Nanobody substitutions against the PDZ domain of Disks large homolog 1

A lysine projects from a helix bordering the groove of the target, a PDZ domain from Caenorhabditis elegans Disks large homolog 1. The binder is a 121-residue nanobody. Every structure and binding verdict here comes from computation rather than experiment.

Target sequence: NIVLEKGHTGLGFSITGGMDQPTEDGDTSIYVTNIIEGGAALADGRMRKNDIITAVNNTNCENVKHEVAVNALKSSGNVVSLSLKRRK

Starting binder: EVQLVESGGGTVQPGGSLRLSCEVSGTTDPIKEMGWDRQAPGKQRELVATITDGGITDYADSVKGRFAISRDKDKNTVYLEMNNLKPEDTAVYYCDVVLYNPRRGETMISWGQGTQVTVSS

Predicted structure:
């Protein structure tokens, strides 16, 4: 897990994926796509592109629609606990 | 680069009114939703009001009937009219935007730097 604080510009990353937007390989995971300069995620330094978000606080993000992950991030409060998984 | 510029904050007495504005620039992605969050001293950040690209609004229970969110259809600007303000409304108010790139299926959520609202006698 990593814990990020929403700064002035938010968490500083973009997401893609979900059950309704599977990858070419049929993967339904929620992926990190951009890590933005000046954002909380880059400042923390642990998140990487293509990390899989498996949970946001208490909300499971495995095999969910894209909007479920978006809503979890929107409603996450100022301090956000992210569970990440990294494939090799 | 996405920029959100809030304005309209300030200090008012209980029962007073303020109108907040937020203009979004620096993006060509469709704006799916805009809204306002707030953070009071010693409290967690909370969602105050949202408005979708289709005009559907939603409000926190604590502000229903007192606050009204709206947007300017010709501009990327969202407003929050705050009426009958109470000391518990004192907080930093943040504009937020949900951007969606349909070609890449990517979502980014961004927040502004905030504007202070203080309600005190």
């Amino acid at each position: 897990n990593i814990v990020l604080e929403k700064g002035h510009t938010g968490l500083g990353f973009s997401i893609t994926g979900g059950m309704d937007q599977p990858t070419e390989d049929g993967d339904t995971s929620i992926y990190v796509t951009n890590i933005i300069e000046g954002g909380a995620a880059l400042a923390d330094g642990r998140m990487r592109k293509n990390d899989i978000i498996t949970a946001v606080n208490n909300t499971n993000c495995e095999n969910v629609k894209h909007e479920v992950a978006v809503n979890a991030l929107k409603s996450s409060g100022n301090v956000v606990s992210l569970s990440l998984k990294r494939r090799k | 680069e996405v920029q959100l510029v809030e304005s309209g904050g300030g200090t008012v007495q209980p029962g007073g009114s303020l109108r907040l504005s937020c203009e979004v620039s620096g993006t060509t992605d469709p704006i799916k939703e805009m809204g306002w969050d707030r953070q009071a001293p010693g409290k967690q950040r909370e969602l105050v009001a949202t408005i979708t690209d289709g005009g559907i609004t939603d409000y926190a229970d604590s502000v229903k009937g007192r606050f009204a969110i709206s947007r300017d259809k010709d501009k990327n600007t969202v407003y929050l009219e705050m009426n009958n303000l109470k000391p518990e409304d004192t907080a930093v108010y943040y504009c937020d935007v949900v951007l969606y790139n349909p070609r890449r299926g990517e979502t980014m959520i961004s927040w502004g730097q905030g504007t202070q609202v203080t309600v005190s006698s």

Numbering runs sequentially along each chain, without an antibody scheme. That lysine, target Lys74, forms a salt bridge with binder Glu33. The binder's CDR3 loop lies along the groove, where its Thr107 pairs backbone to backbone with target Ile15. Each variant is compared with the parent sequence, the best design so far.

Variant 1. G105L, E106H and I109M alter CDR3. The Gly105 backbone hydrogen-bonds to target Thr16 and Gln21, Glu106 rests on target Thr33, and Ile109 lies against target Val70, Leu73 and Lys74. In this model, the substitutions appear to leave the binder far worse at binding. No reliable placement emerges, and the three effects cannot be separated.

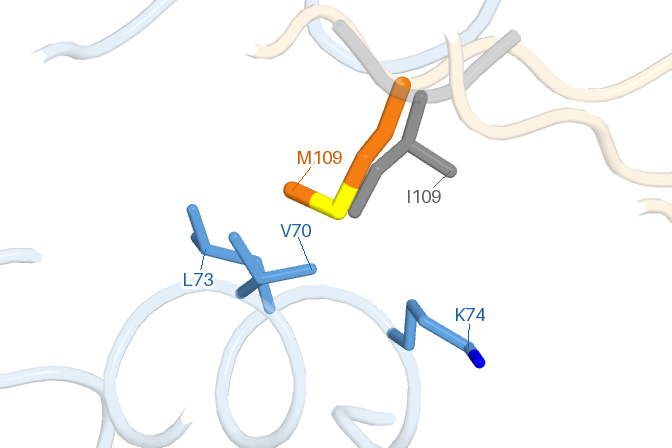
I109M beside target Val70, Leu73 and Lys74, with the old side chain gray, the new one orange and target residues blue. Dashes in these pictures mark polar contacts in a single prediction; some don't hold up in repeat predictions, and the text doesn't count them.

Variant 2. R104W, I109R and S110T replace an arginine whose backbone bonds to target Thr16, the helix-facing isoleucine, and a serine grazing target Thr9. Relative to the parent sequence, they make the predicted interaction much weaker. The binding position becomes uncertain. Arg109 may be unwelcome, since it brings positive charge to a hydrophobic patch beside target Lys74.

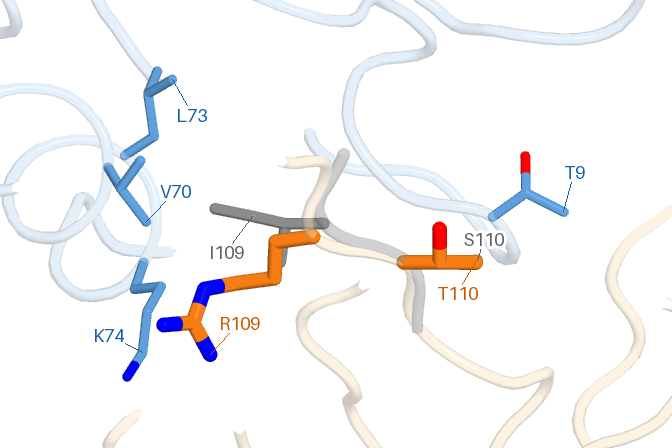
I109R and S110T, overlaid on the parent pose, with target Thr9, Val70, Leu73 and Lys74.

Variant 3. Y100F, R104A and G105R change the CDR3 residues that hydrogen-bond to target Gln21 and Thr16. Predicted binding afterward is about unchanged, and the parent sequence stays. Phe100 has no lasting contact and Ala104 only brushes Thr16, but Arg105 keeps the backbone bond to Thr16. The lost bonds seem dispensable, or else are compensated.

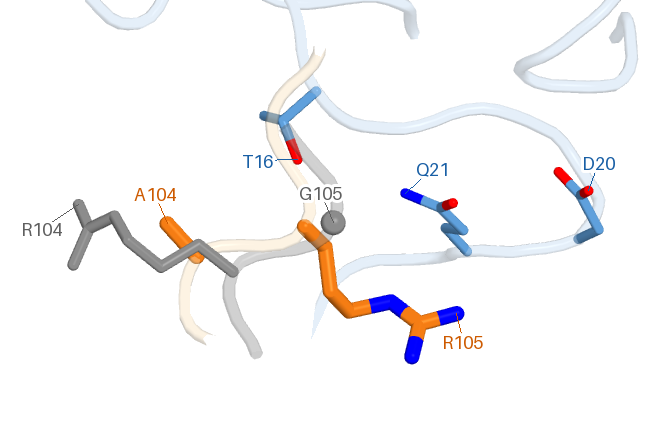
G105R and R104A near target Thr16, Asp20 and Gln21.

Variant 4. E106H alone replaces the glutamate resting on target strand residue Thr33. Should it be made, recognition of the target is expected to deteriorate. The complex cannot be modelled with confidence. A rigid ring may fit this strand surface poorly, or the negative charge may be missed.

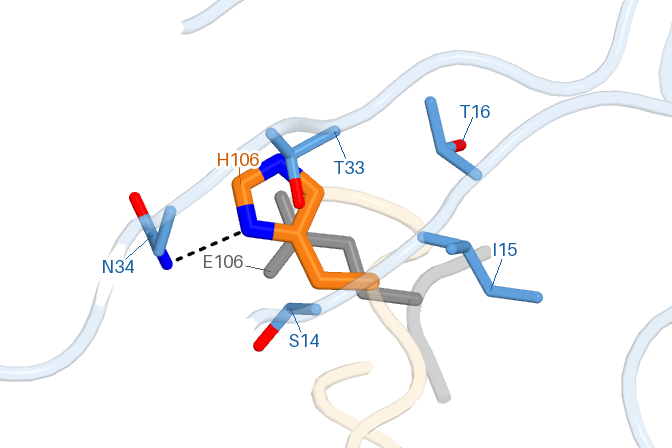
E106H with target Ser14, Thr16, Thr33 and Asn34.

Variant 5. The binder is altered by P30I, E106D and T107Y. Pro30, in CDR1, has no stable target contact, Glu106 touches target Thr33, and Thr107 hydrogen-bonds to target His66 and touches Val70. The modelled grip is tightened, and this becomes the parent sequence. Ile30 stays out of contact. The shorter Asp106 hydrogen-bonds to Thr33 and also meets target Ser14, while Tyr107 keeps the backbone pairing and leans on His66. Binder framework residues Arg45 and Leu47 reach target Gly77 and Asn71/Lys74, respectively, as binder Val98, Arg104 and Gly105 each lose a contact. The nanobody seems to reseat, with no single substitution demonstrably responsible.

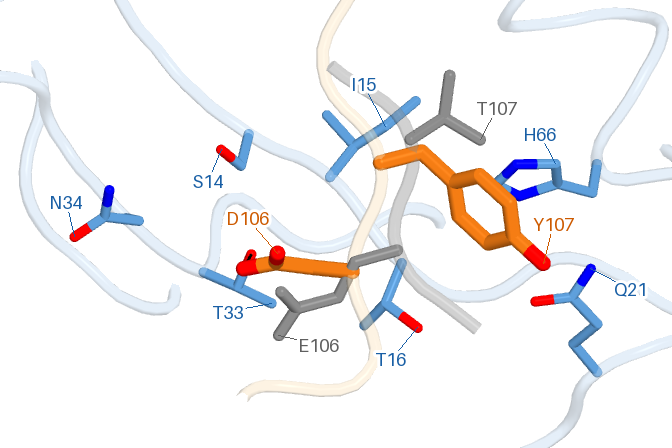
T107Y and E106D with target Ser14, Ile15, Thr33 and His66.

Variant 6. Here R104L and I109T are examined. Arg104 now rests against target Asn34, and Ile109 still covers the helix. Predicted binding is greatly diminished, with no dependable docking position. The smaller, polar threonine may cover target Val70 and Leu73 poorly, though Leu104 could contribute.

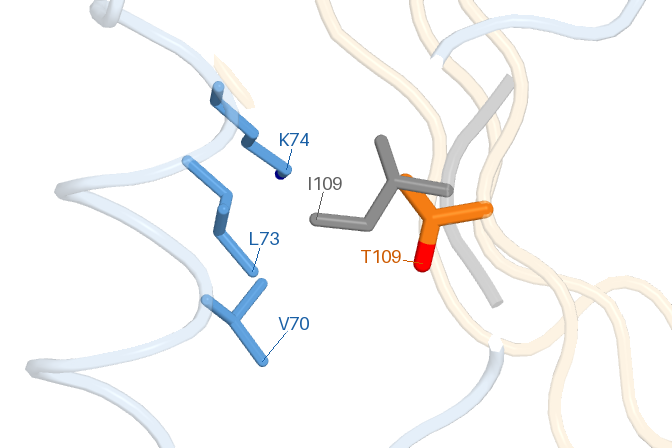
I109T, overlaid on the parent pose, with target Val70, Leu73 and Lys74.

Variant 7. D96Y, Y107V and I109Y remove a CDR3 salt bridge to target Lys74, the ring on target His66, and the isoleucine on the helix. In this model, they appear to leave a far poorer binder. Its placement is unresolved. Lost charge pairing and crowding at the helix are both plausible causes.

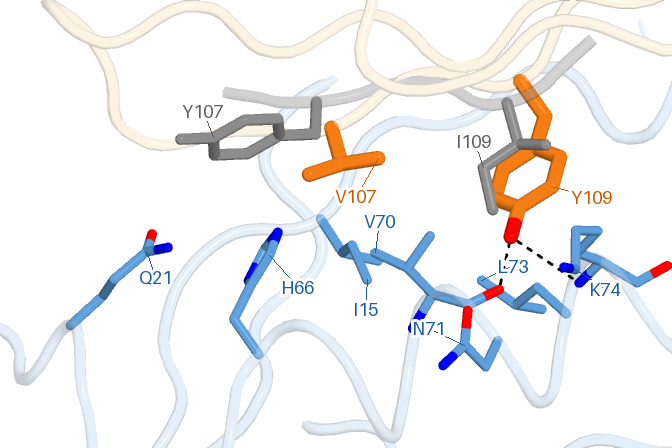
I109Y and Y107V with target Ile15, His66, Val70, Leu73 and Lys74.

Variant 8. S110H replaces the CDR3 serine that skims target loop residue Thr9. Relative to the parent sequence, it makes the predicted interaction stronger and is carried forward. His110 also only skims Thr9, so its own contacts do not explain the gain. Binder Met108 newly meets target Phe13 and Ser14, suggesting an indirect adjustment of the loop.

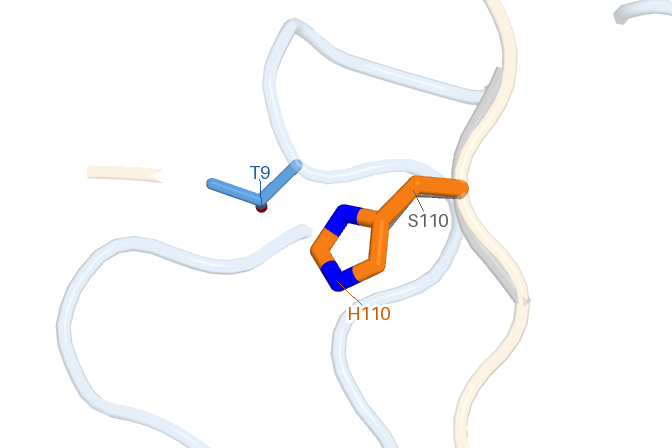
S110H beside target Thr9.

Variant 9. R104E, G105L and I109V change the residues contacting target Asn34, Thr16 and the helix, respectively. Computed binding afterward is sharply reduced. No trustworthy arrangement is found. Charge reversal, added bulk and thinner helix coverage are all candidate causes.

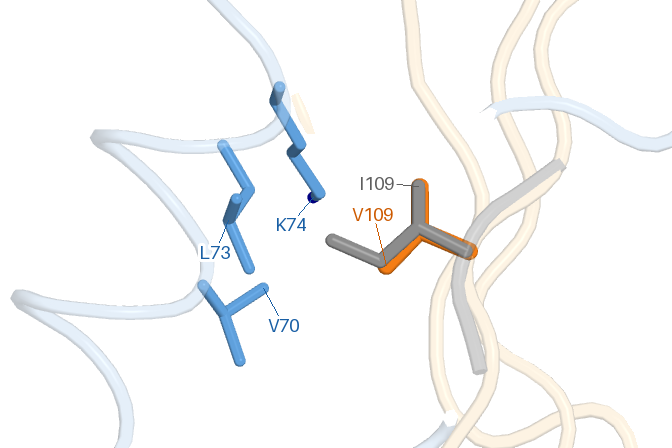
I109V, overlaid on the parent pose, with target Val70, Leu73 and Lys74.

Variant 10. R104Q and D106Y replace the arginine on target Asn34 and the aspartate on target Ser14 and Thr33. Should both be made, recognition is predicted to deteriorate severely. The model cannot settle on a complex. As with His106, a ring may be too bulky for this strand surface, although Gln104 is not tested alone.

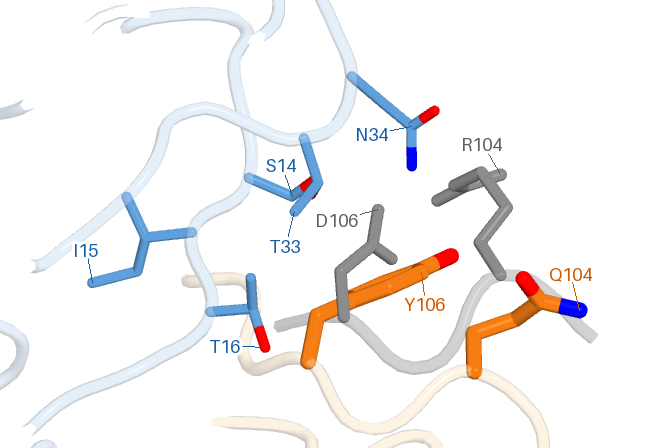
D106Y and R104Q with target Ser14, Thr16, Thr33 and Asn34.

Variant 11. The binder is altered by G105S, where the backbone bonds to target Thr16. Its modelled grip is kept much as it was, and the parent sequence stands. Ser105 retains the bond, which needs no particular side chain.

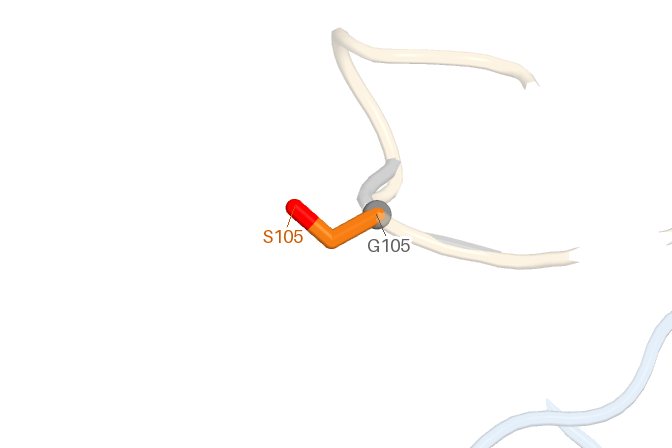
G105S, with no target residue near enough to be drawn.

Variant 12. Here I109F is examined alone, at the contact with target Val70, Leu73 and Lys74. Predicted binding is heavily diminished by it. The binder has no convincing placement. Phenylalanine is also hydrophobic, so this patch probably selects for size and shape as well.

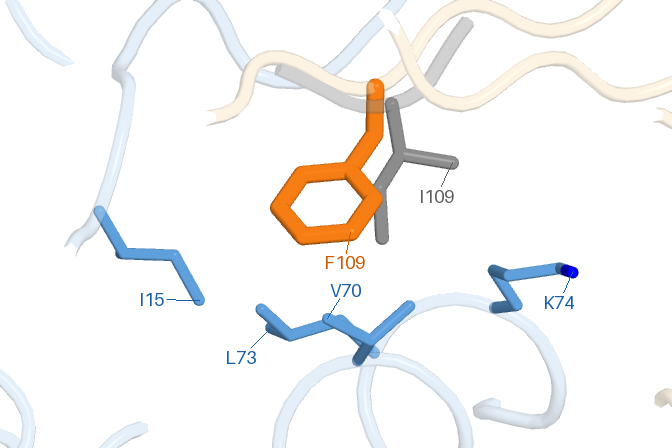
I109F with target Ile15, Val70, Leu73 and Lys74.

Variant 13. D96N and R104K replace the aspartate paired with target Lys74 and the arginine on target Asn34. In this model, they appear to leave the binder far worse at binding. Both new residues hardly reach those partners. Binder Val98 and Tyr107 gain helix contacts, but framework Arg45, Leu47 and Trp111 each lose one. Neutralizing the aspartate is a likely cause, though it is not isolated.

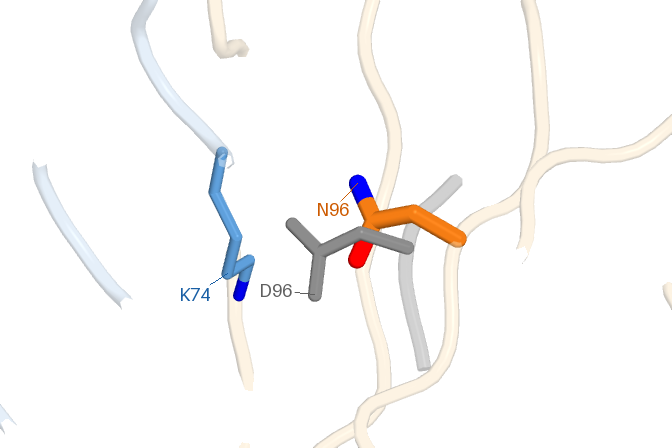
D96N beside target Lys74.

Variant 14. D106E lengthens the acid on target Ser14 and Thr33 by one methylene. Relative to the parent sequence, it makes the predicted interaction much weaker. Glu106 still bonds to Thr33 but leaves Ser14. Binder Val98 and Tyr107 again gain helix contacts while Arg45 and Leu47 lose some. With charge unchanged, the extra length probably shifts how the whole nanobody sits.

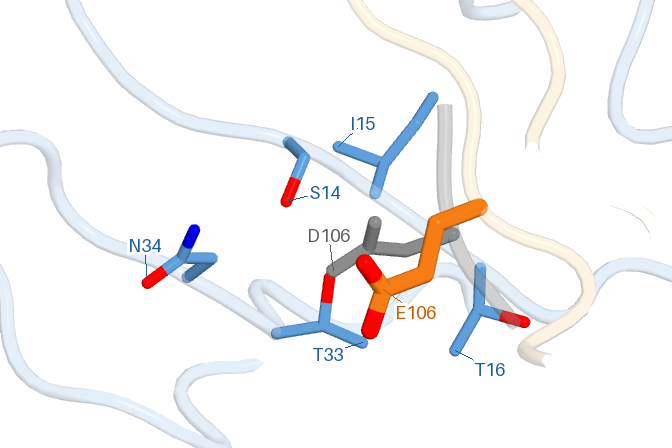
D106E with target Ser14, Thr16, Thr33 and Asn34.

Variant 15. Y107T and H110S restore the starting residues in place of the rings near target His66 and Thr9. Computed binding afterward is reduced. Thr107 bonds to His66 and touches target Val70, and Ser110 grazes Thr9. Binder Arg45 and Leu47 leave target Ser75, and binder Asp96 loses its close fit against target Lys74. Since His110 helps by itself, the tyrosine's share is unclear.

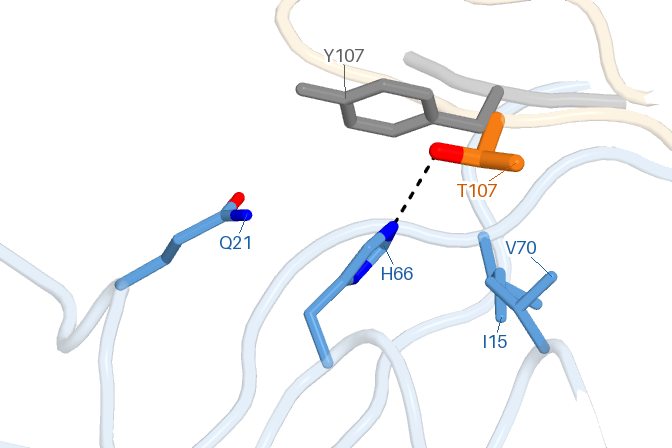
Y107T with target Ile15, Gln21, His66 and Val70.

Variant 16. T57I changes a CDR2 residue with no persistent target contact, and V98E changes a CDR3 valine just brushing target Val70 and Lys74. Should both be made, recognition is expected to improve, and they enter the parent sequence. Ile57 remains out of contact. Glu98 lies along Val70 and hydrogen-bonds to target His66, although binder Gly105 loses its bond to target Thr16. The glutamate's reach and polar tip are the likelier explanation.

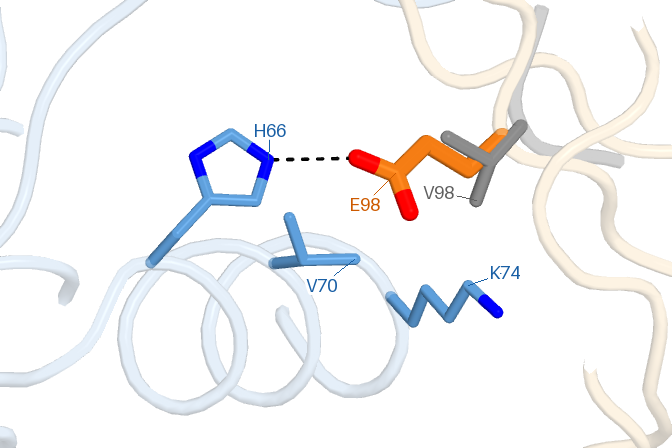
V98E with target His66, Val70 and Lys74.

Variant 17. The binder is altered by E98A, Y107Q and I109V. Glu98 bonds to target His66, Tyr107 contacts His66 and now bonds to target Gln21, and Ile109 spans the helix patch. The modelled grip is loosened, so the parent sequence stays. Ala98 scarcely reaches the helix, Gln107 bonds to His66 but leaves Gln21, and Val109 retains only target Lys74. Binder Gly105 regains its bond to target Thr16, which apparently cannot offset three smaller side chains.

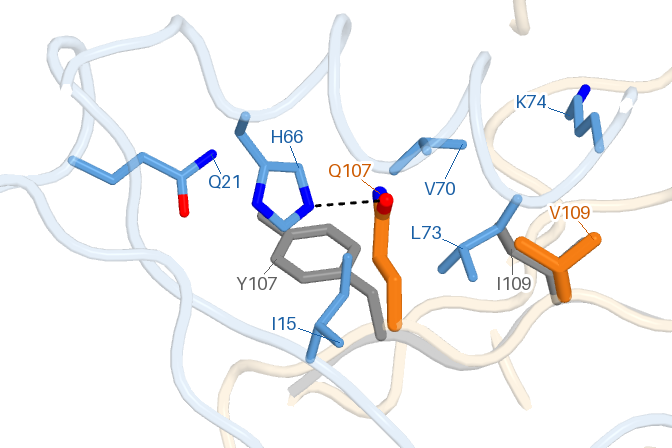
Y107Q and I109V with target Gln21, His66, Val70, Leu73 and Lys74.

The best design is variant 16, carrying P30I, T57I, V98E, E106D, T107Y and S110H. Its interface is modelled with confidence, and it is predicted to bind far better than the start.

Final binder: EVQLVESGGGTVQPGGSLRLSCEVSGTTDIIKEMGWDRQAPGKQRELVATITDGGIIDYADSVKGRFAISRDKDKNTVYLEMNNLKPEDTAVYYCDVELYNPRRGDYMIHWGQGTQVTVSS

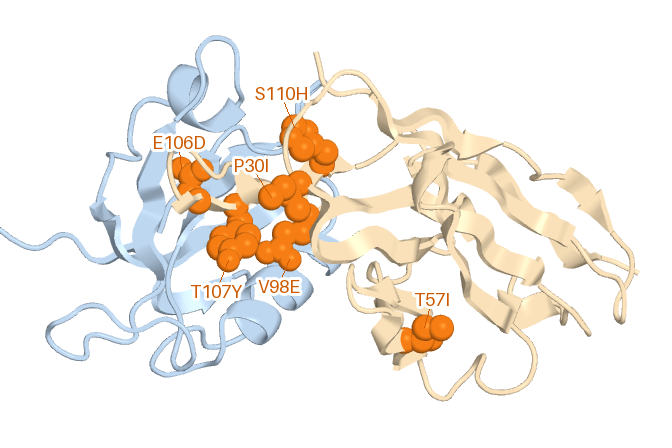
The final complex, with the target pale blue, the binder pale orange and side chains differing from the start as orange spheres.

The predictions favor a CDR3 that pairs its backbone with target Ile15 and fits both walls of the groove. On the helix side, they favor isoleucine at binder 109 against target Val70, Leu73 and Lys74, acids at 33 and 96 for Lys74, and glutamate at 98 for target His66. Binder Arg45, Leu47 and Trp111 add framework contacts around the end of that helix.

On the strand side, they favor a short aspartate at binder 106 for target Ser14 and Thr33, with Met108 against target Phe13, Ser14 and Ile36. Tyrosine at 107 spans target Gln21 and His66, histidine at 110 seems to help indirectly, and 105 tolerates serine.

The clearest things to avoid are phenylalanine at 109 and a longer or ring-bearing side chain at 106. Other replacements of Ile109, and loss of the Asp96 charge, also accompany weaker predicted binding, but only in combination with further substitutions.